A glutamate in a loop between two helices stands out at the binding site on this target, a four helix bundle protein from an Acidobacteriota bacterium. The binder is an antibody Fv. Every structure and binding outcome here is a computational prediction, and none comes from an assay.

Target sequence: MTHERRITDFKDLEVWRAARVLRSEMYRVAGSLPDFEKFGLASQLRRAATSVTPNIAEGFGRFGYQENIQFCRQARGSIFELRDHLTTCVDQGYLELSEAKRLDSMAQRVAQILNGYLRSTLKLKMQKES

Starting design: VH: EVQLVQSGAEVKKPGESLNISCKASGYTFTNYDIAWVRQLPGKGLEWMGIIFTGFSATRYSPSFQGQVTISADKSISTAYLQWRSLKASDSAVYYCARRERRYFSFDLWGRGTLVTVSS VL: QSVLTQPPSVSGAPGQRVTISCAGSSSDTGGRNSFYWYQQLPGTAPKLLIYGNDERPSGVPDRFSGSKSGTSASLAITGLQAEDEADYYCQSTASSGGPIAVFGTGTKVTVL

Here is the predicted structure of the unmutated complex.
């Protein structure tokens, strides 16, 4: 009763907190790339990484469940884009395979949490529409 | 045969320029990167820098930034290590090593180039 | 800038087991990246002995084994032989500087 985790802001969402950690790791990877990639892969990594959390936050801030679902789907798309960029990092010799696997597992975990959040939001939508 | 063949030993004076080479054979040059490693007499291995052979991009150890130039000529599968002005403290053995990208291992090494700088 | 610290020397009799430690700091981040080991026989170029913490290239005997714990790594040589007398180096990458290799300080193995 006196101590209960409550969702009163997007920062309380497990998915947002997990996505924030993923964002930090993608920034570290982007910063480690050679100067050749400054406006290429490094820029694309940062762009995709900074697309995940604001889509979750914007979806949370919308009154309509359908709008939240749409933003969650965009966030999921950006997570998968990051997973593709990690394969490029390995192929180009920027990132060890073992570290890329660790980061890919992290991205998959965020997607799993997001899918759960998406299912819960769909459930609430159907309840309101009935 | 898969190998890295380095240029021969050099005897130089302080202030002279030098370009030593590392020619790859038996594999696709642009599928691997080439690093340069210094070993001072009686000392350990020091990573100097690397060339990403696919794009000719380079990265240097902070200790060697501005001290040497690493380059490559893809048409002849050859990497280079260059000094504009040698110092006596540059006397060492210099190895080129092929870097495997997935594991960051140096799985193939040249035999080394002995550089002696003395007045 | 941090280094990978190894004991300067270790020794053992033929047939014995020796281990070589390789200690990184948090700034060298053995925690994110793999460790690699090289053998350098006197007067020769280094040779890859262990990659990816514990994998052996073709032709490396199974009496050589590697392991990682946190930011530290270890190379074990069992059934020590006279031909194992060499310098051994660990290697990892710097966490703050991208794909920049860091070699350990080196360990001389002496066979008694």
């Amino acid at each position: 009763m006196t101590h209960e985790r409550r969702i009163t802001d997007f920062k309380d969402l497990e998915v947002w907190r997990a996505a924030r950690v993923l964002r930090s790791e993608m920034y570290r990877v982007a910063g480690s790339l050679p100067d050749f990639e400054k406006f290429g892969l490094a820029s694309q990594l940062r762009r995709a990484a900074t697309s995940v959390t604001p889509n979750i936050a914007e979806g949370f801030g919308r009154f309509g469940y359908q709008e939240n679902i749409q933003f969650c789907r965009q966030a999921r798309g950006s997570i998968f884009e990051l997973r593709d960029h990690l394969t490029t990092c390995v192929d180009q010799g920027y990132l060890e395979l073992s570290e890329a696997k660790r980061l890919d597992s992290m991205a998959q975990r965020v997607a799993q949490i997001l899918n759960g959040y998406l299912r819960s939001t769909l459930k609430l939508k159907m309840q309101k529409e009935s | 045969e898969v190998q890295l063949v380095q240029s021969g030993a050099e005897v130089k004076k302080p202030g002279e320029s030098l370009n030593i080479s590392c020619k790859a054979s038996g594999y696709t040059f642009t599928n691997y990167d080439i690093a340069w490693v210094r070993q001072l007499p009686g000392k350990g291995l020091e990573w100097m820098g690397i060339i990403f052979t696919g794009f000719s991009a380079t990265r240097y150890s902070p200790s060697f930034q501005g001290q040497v130039t690493i380059s490559a000529d893809k048409s002849i599968s050859t990497a280079y290590l260059q000094w504009r002005s040698l110092k006596a403290s540059d006397s060492a053995v210099y190895y080129c090593a092929r870097r495997e990208r997935r594991y960051f291992s140096f799985d193939l090494w040249g035999r080394g180039t002995l550089v002696t700088v003395s007045s | 800038q941090s280094v990978l610290t190894q004991p300067p020397s270790v020794s053992g009799a033929p047939g014995q087991r020796v281990t070589i430690s390789c200690a990184g700091s948090s700034s060298d981040t053995g925690g994110r990246n793999s460790f690699y080991w090289y053998q350098q026989l006197p007067g020769t170029a280094p040779k890859l002995l262990i990659y990816g913490n514990d994998e052996r290239p073709s032709g490396v005997p199974d009496r050589f084994s590697g392991s990682k714990s946190g930011t530290s790594a270890s190379l074990a040589i069992t059934g020590l032989q006279a031909e194992d007398e060499a310098d051994y180096y660990c290697q990892s990458t710097a966490s703050s500087g991208g794909p920049i290799a860091v070699f350990g300080t080196g360990t001389k193995v002496t066979v008694l």

Binder residues are marked HC (heavy chain) or LC (light chain), and unmarked residues are the target's. Numbering runs sequentially along each chain and follows no antibody scheme.

That glutamate is Glu96. In the starting design, our first lead, it hydrogen bonds with LC Tyr36 and, through a backbone contact, with LC Ser34. HC Phe104 lies along the loop from Gly93 to Glu96, while CDR-H2 reaches the neighboring Pro34 and Phe36.

Imagine a design that differs from the current lead only by LC Arg32 to Lys and LC Pro99 to Arg. How would its affinity compare? It is predicted to be far lower. LC Arg32, in CDR-L1, forms a salt bridge with Glu25 and rests on Glu99, though it also sits near the positive Arg28 and Arg102. LC Pro99, in CDR-L3, only grazes Ser32 and Gly93. The variant cannot be placed reliably on the target. Lysine keeps the charge, so a long arginine in place of a compact proline may be the greater disturbance, but the pairing leaves that open.

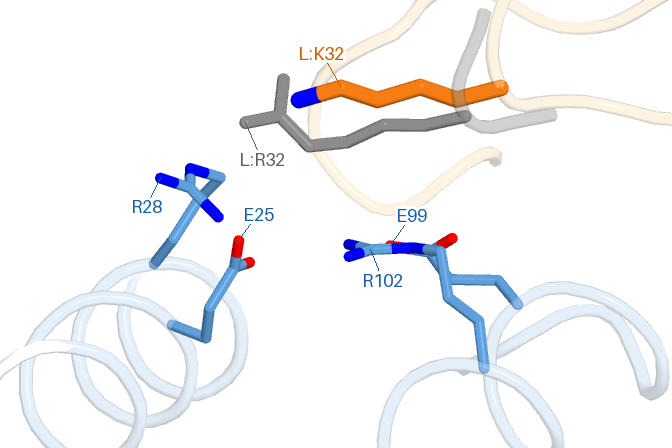
LC Arg32 to Lys near Glu25, Arg28, Glu99 and Arg102, with the old side chain gray, the new one orange and target residues blue. These views use one predicted model apiece and draw its polar contacts as dashes; only those that persist from model to model count as bonds in the text.

Is a design with HC Phe104 to Ile and LC Tyr36 to Phe worse at binding than the current lead? Yes, it is predicted to be much worse, and no dependable complex emerges. Isoleucine replaces the flat CDR-H3 ring covering Gly93 through Glu96 with a branched side chain, while phenylalanine lacks the hydroxyl that bonds to Glu96. Either loss could loosen the hold on this loop.

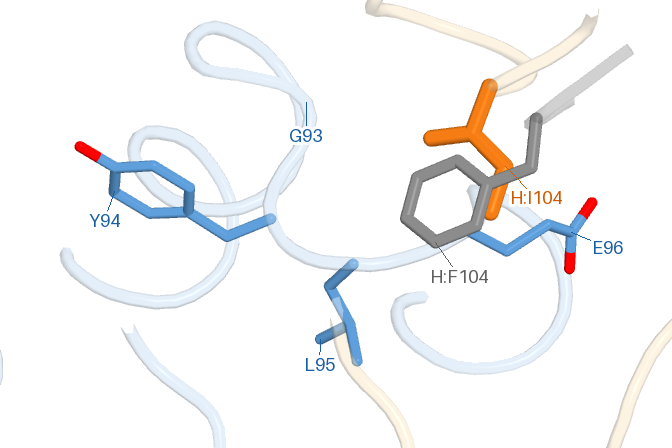
HC Phe104 to Ile beside Gly93, Tyr94, Leu95 and Glu96.

What is the expected outcome of HC Gly54 to Asp with HC Phe55 to Lys? Probably improved binding. In CDR-H2, HC Phe55 packs against Phe36 and Gln92. The lysine keeps the Phe36 contact, reaches Tyr94 and hydrogen bonds to Gln92. The aspartate just brushes Gln92, where glycine made no lasting contact. A hydrocarbon stem with a polar tip seems suited to this partly aromatic, partly polar patch, although the substitutions share the credit. Both enter the current lead.

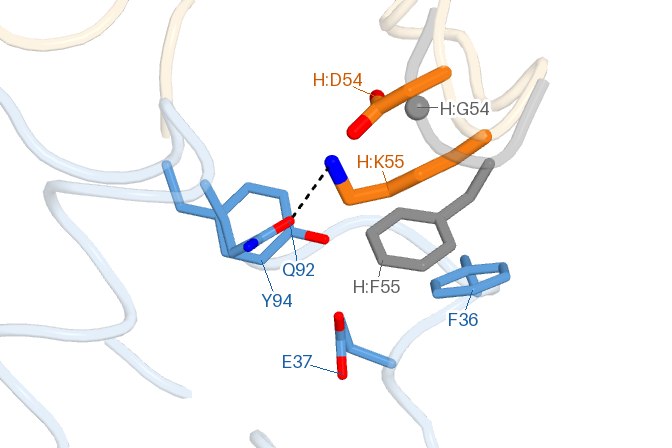
HC Phe55 to Lys and HC Gly54 to Asp near Phe36, Gln92 and Tyr94.

Is it worth combining HC Arg102 to Phe, LC Asn33 to Arg and LC Pro99 to Glu? Probably not, as binding is predicted to fall sharply. HC Arg102 lies against Val90 and pairs backbone to backbone with Leu97, while LC Asn33 lightly touches Glu96 and LC Pro99 skims Gly93 and Tyr94. The variant has no convincing bound arrangement. Phenylalanine could in principle keep a backbone bond, so the old contacts do not reveal the cause.

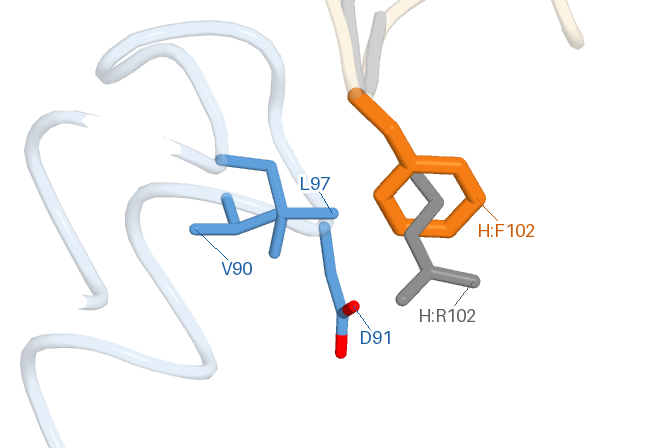
HC Arg102 to Phe near Val90, Asp91 and Leu97.

Does HC Asp54 to Phe, together with LC Gly97 to Phe, sacrifice binding strength? Yes, the prediction is weaker binding. In CDR-L3, where glycine had no stable contact, LC Phe97 now presses against Arg28, Val29, Ser32, Leu95 and Glu99. But HC Phe54 gives up the aspartate's light touch on Gln92, and HC Lys55 leaves Tyr94. The added bulk may shift the binder away from its fit at CDR-H2. New contacts do not guarantee a better design.

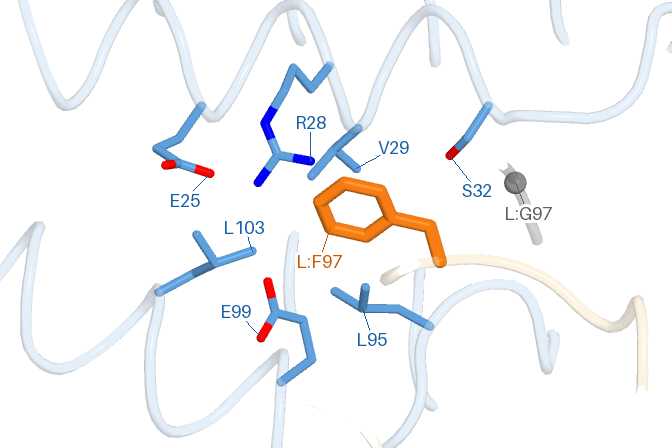
LC Gly97 to Phe near Arg28, Val29, Ser32, Leu95 and Glu99, with the old binder laid onto the new pose.

Do HC Lys55 to His and LC Thr93 to Asn bring about stronger binding? No, predicted binding roughly matches the current lead, which stays. Histidine packs against Phe36 and Tyr94 as lysine does, but its hydrogen bond goes to Tyr94 instead of Gln92. In CDR-L3, asparagine turns a faint contact with Glu96 into a hydrogen bond, with no net gain for the pair. HC position 55 appears to accept different side chains that both pack and hydrogen bond.

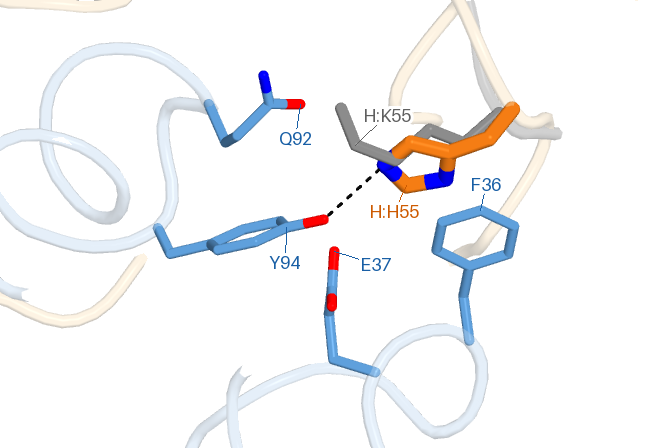
HC Lys55 to His near Phe36, Gln92 and Tyr94.

Suppose the current lead takes LC Arg32 to Pro and LC Pro99 to Tyr. How would its affinity compare? It is expected to be far lower, with no trustworthy binding geometry. Proline cannot reproduce the arginine's reach to Glu99 and Arg102, and it constrains the CDR-L1 backbone. Tyrosine puts a large ring where LC Pro99 scarcely meets Gly93 and Tyr94. Either a distorted loop or crowding could be responsible.

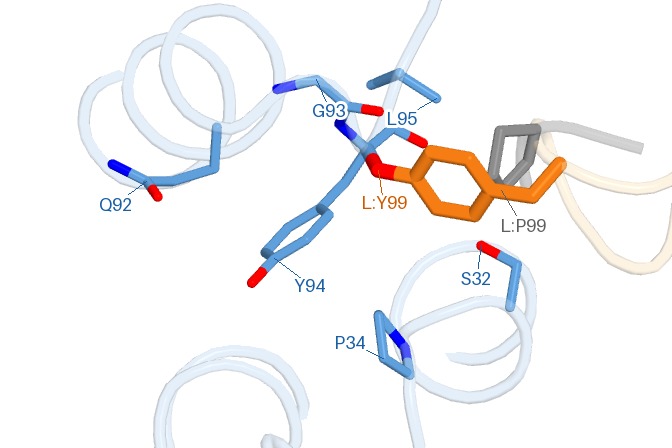
LC Pro99 to Tyr near Ser32, Pro34, Gly93 and Tyr94.

Is a design carrying HC Arg59 to Ser, HC Phe104 to His and LC Ser34 to Arg a worse binder? Yes, by a wide predicted margin, and its position on the target is uncertain. Serine is probably too short to copy HC Arg59, which bonds to the Ser32 backbone and leans on Pro34. Histidine makes the ring over the target loop more polar, and arginine may crowd the spot where LC Ser34 bonds to Glu96 and Ser98. Their separate effects are unknown.

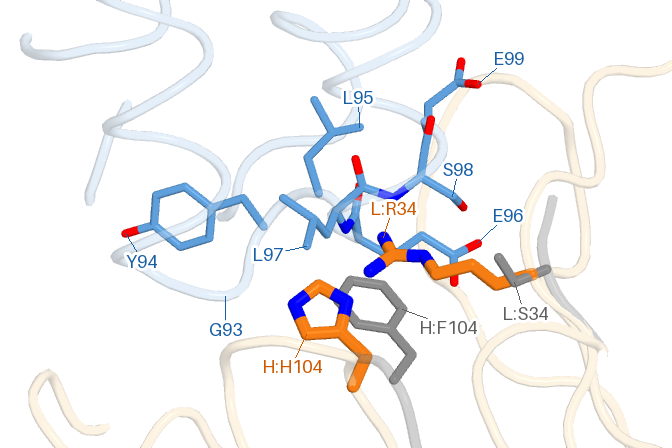
HC Phe104 to His and LC Ser34 to Arg along Gly93 to Glu99, with the variant laid onto the earlier design's pose.

What should we expect from HC Arg59 to Thr with HC Phe104 to Trp? Probably diminished binding. Threonine loses the bond to the Ser32 backbone and hardly reaches Pro34. Tryptophan keeps Glu96 but lets go of Gly93 and Leu95, suggesting that the larger ring fits the loop less well. HC Lys55 also loses Tyr94. New contacts from HC Phe52 to Phe36, LC Ser95 to Ser32 and LC Pro99 to Pro34 evidently do not compensate.

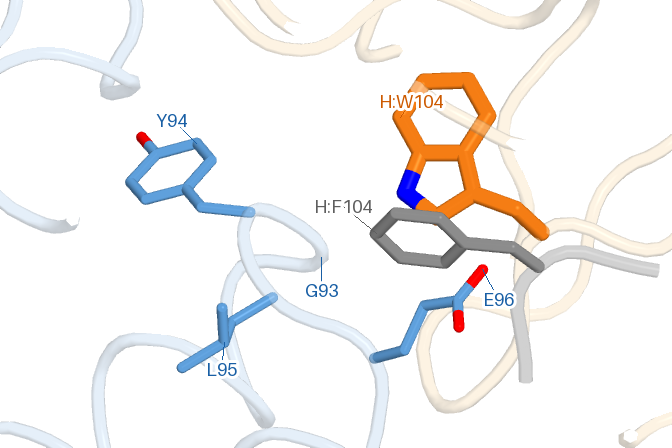
HC Phe104 to Trp beside Gly93, Tyr94, Leu95 and Glu96.

Would HC Lys55 to Asn, HC Arg101 to Ser and HC Phe104 to Leu be worthwhile? Probably not, since a large drop in binding is predicted and no credible complex forms. Each side chain shrinks: the lysine spanning Phe36, Gln92 and Tyr94, the CDR-H3 arginine resting on Gln92 and Gly93, and the ring covering Gly93, Leu95 and Glu96. Together they may leave too little surface against the target.

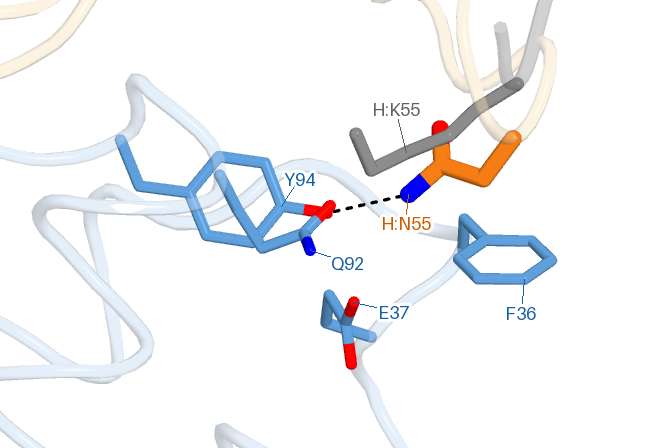
HC Lys55 to Asn near Phe36, Gln92 and Tyr94.

Does combining HC Arg59 to Gly, LC Arg32 to Lys and LC Pro99 to Asn sacrifice strength? No, predicted strength is about the same, and the current lead is kept. Glycine abandons Ser32 and Pro34, but LC Asn99 gains a hydrogen bond to the Tyr94 backbone and HC Phe52 picks up Phe36, so gains may offset losses. LC Lys32 still touches Glu99, now lies against Arg28 and remains near Arg102. Its tolerance here points toward LC Arg99 as the trouble in the earlier pairing, although the surrounding sequence differs.

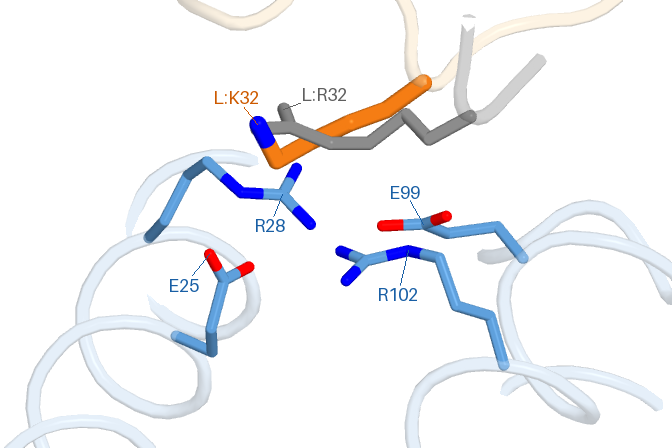
LC Arg32 to Lys near Glu25, Arg28, Glu99 and Arg102.

Does HC Asp33 to Phe with LC Pro99 to Asn give stronger binding? Yes, according to the prediction. The CDR-H1 aspartate had no persistent contact, whereas phenylalanine settles on Gln92 and Gly93, where the lack of a glycine side chain plausibly leaves room for a ring. LC Asn99 again trades proline's glancing contact for a bond to the Tyr94 backbone. HC Arg101 moves off Gly93 and bonds to the Asp91 backbone, while LC Arg32 stops packing against Arg102. Neither substitution is tested alone, and both join the current lead.

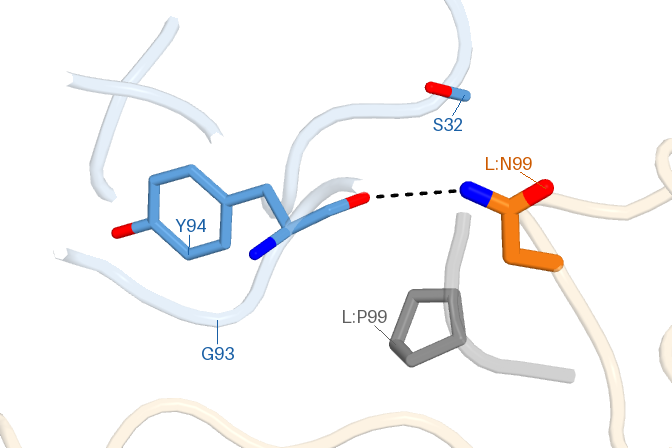
LC Pro99 to Asn near Ser32, Gly93 and Tyr94.

Imagine the current lead with HC Phe104 to Trp and LC Ser34 to Asn. How would its affinity compare? It is predicted to be lower. Tryptophan again covers less of the loop, keeping Leu95 and Glu96 but losing Gly93 and Tyr94. Asparagine merely rests against Glu96, without the serine's hydrogen bonds to Glu96 and Ser98, and HC Arg59 loses its bond to the Leu33 backbone. Both substitutions plausibly contribute.

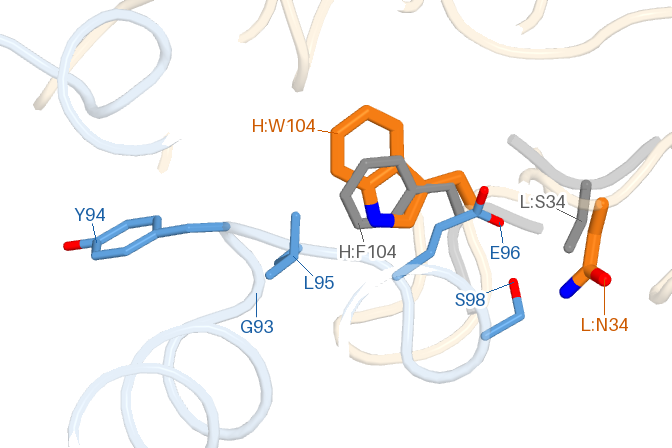
HC Phe104 to Trp and LC Ser34 to Asn beside Gly93 through Glu96 and Ser98.

Is a design with HC Phe52 to Tyr, LC Asn33 to Ser and LC Ser34 to Asp worse than the current lead? No, it is predicted to bind better, and all these substitutions are kept. Tyrosine holds Pro34 and Tyr94 as phenylalanine did, while LC Ser33 touches Glu96 more lightly than asparagine. LC Asp34 preserves the backbone bond with Glu96 and the bond to Ser98, but swaps serine's other Glu96 bond for packing and brings like charges close. In CDR-H3, HC Arg101 regains Gly93, and HC Arg102 packs against Leu97 while losing a salt bridge to Asp91. Closer CDR-H3 packing may help, but these mixed changes do not fully explain the gain.

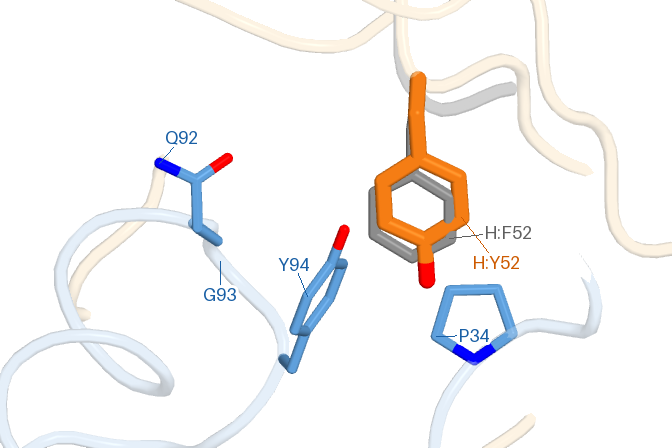
HC Phe52 to Tyr near Pro34, Gln92, Gly93 and Tyr94.

This design is the best overall, with a confidently modelled interface and far better predicted binding than the start. It carries HC Phe33, Tyr52, Asp54 and Lys55, along with LC Ser33, Asp34 and Asn99.

Final design: VH: EVQLVQSGAEVKKPGESLNISCKASGYTFTNYFIAWVRQLPGKGLEWMGIIYTDKSATRYSPSFQGQVTISADKSISTAYLQWRSLKASDSAVYYCARRERRYFSFDLWGRGTLVTVSS VL: QSVLTQPPSVSGAPGQRVTISCAGSSSDTGGRSDFYWYQQLPGTAPKLLIYGNDERPSGVPDRFSGSKSGTSASLAITGLQAEDEADYYCQSTASSGGNIAVFGTGTKVTVL

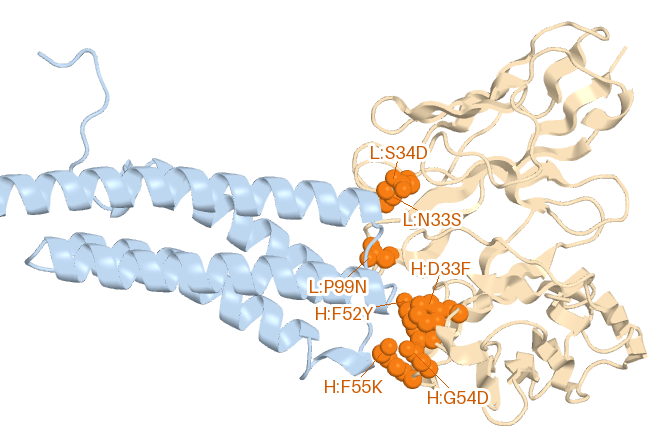
The whole final complex, with the target pale blue, the binder pale orange and side chains that differ from the start as orange spheres.

The predictions favor a binder that closely follows the target from Gln92 to Ser98. Aromatic rings provide the cover: HC Phe104 over Gly93 through Glu96, HC Phe33 on Gln92 and Gly93, and HC Tyr52 on Pro34 and Tyr94. HC position 55 suits lysine or histidine, which pack against Phe36 while offering a hydrogen bond. HC Arg99, Arg101 and Arg102 bond to the target's backbone at Gly93, Asp91 and Leu97, whereas HC Arg59 can be given up in at least one combination. On the light chain, the favored features are Tyr at LC 36 for Glu96, Ser or Asp at LC 34 to bond with Glu96 and Ser98, and a long, positive side chain at LC 32 near Glu25 and Glu99.

The predictions argue against replacing HC Phe104, putting Arg or Asn at LC 34, adding bulk at HC 54 and LC 97 together, or using Arg, Glu or Tyr at LC 99, where Asn fits. Because every design combines substitutions, these cautions rest on patterns across designs rather than on isolated effects.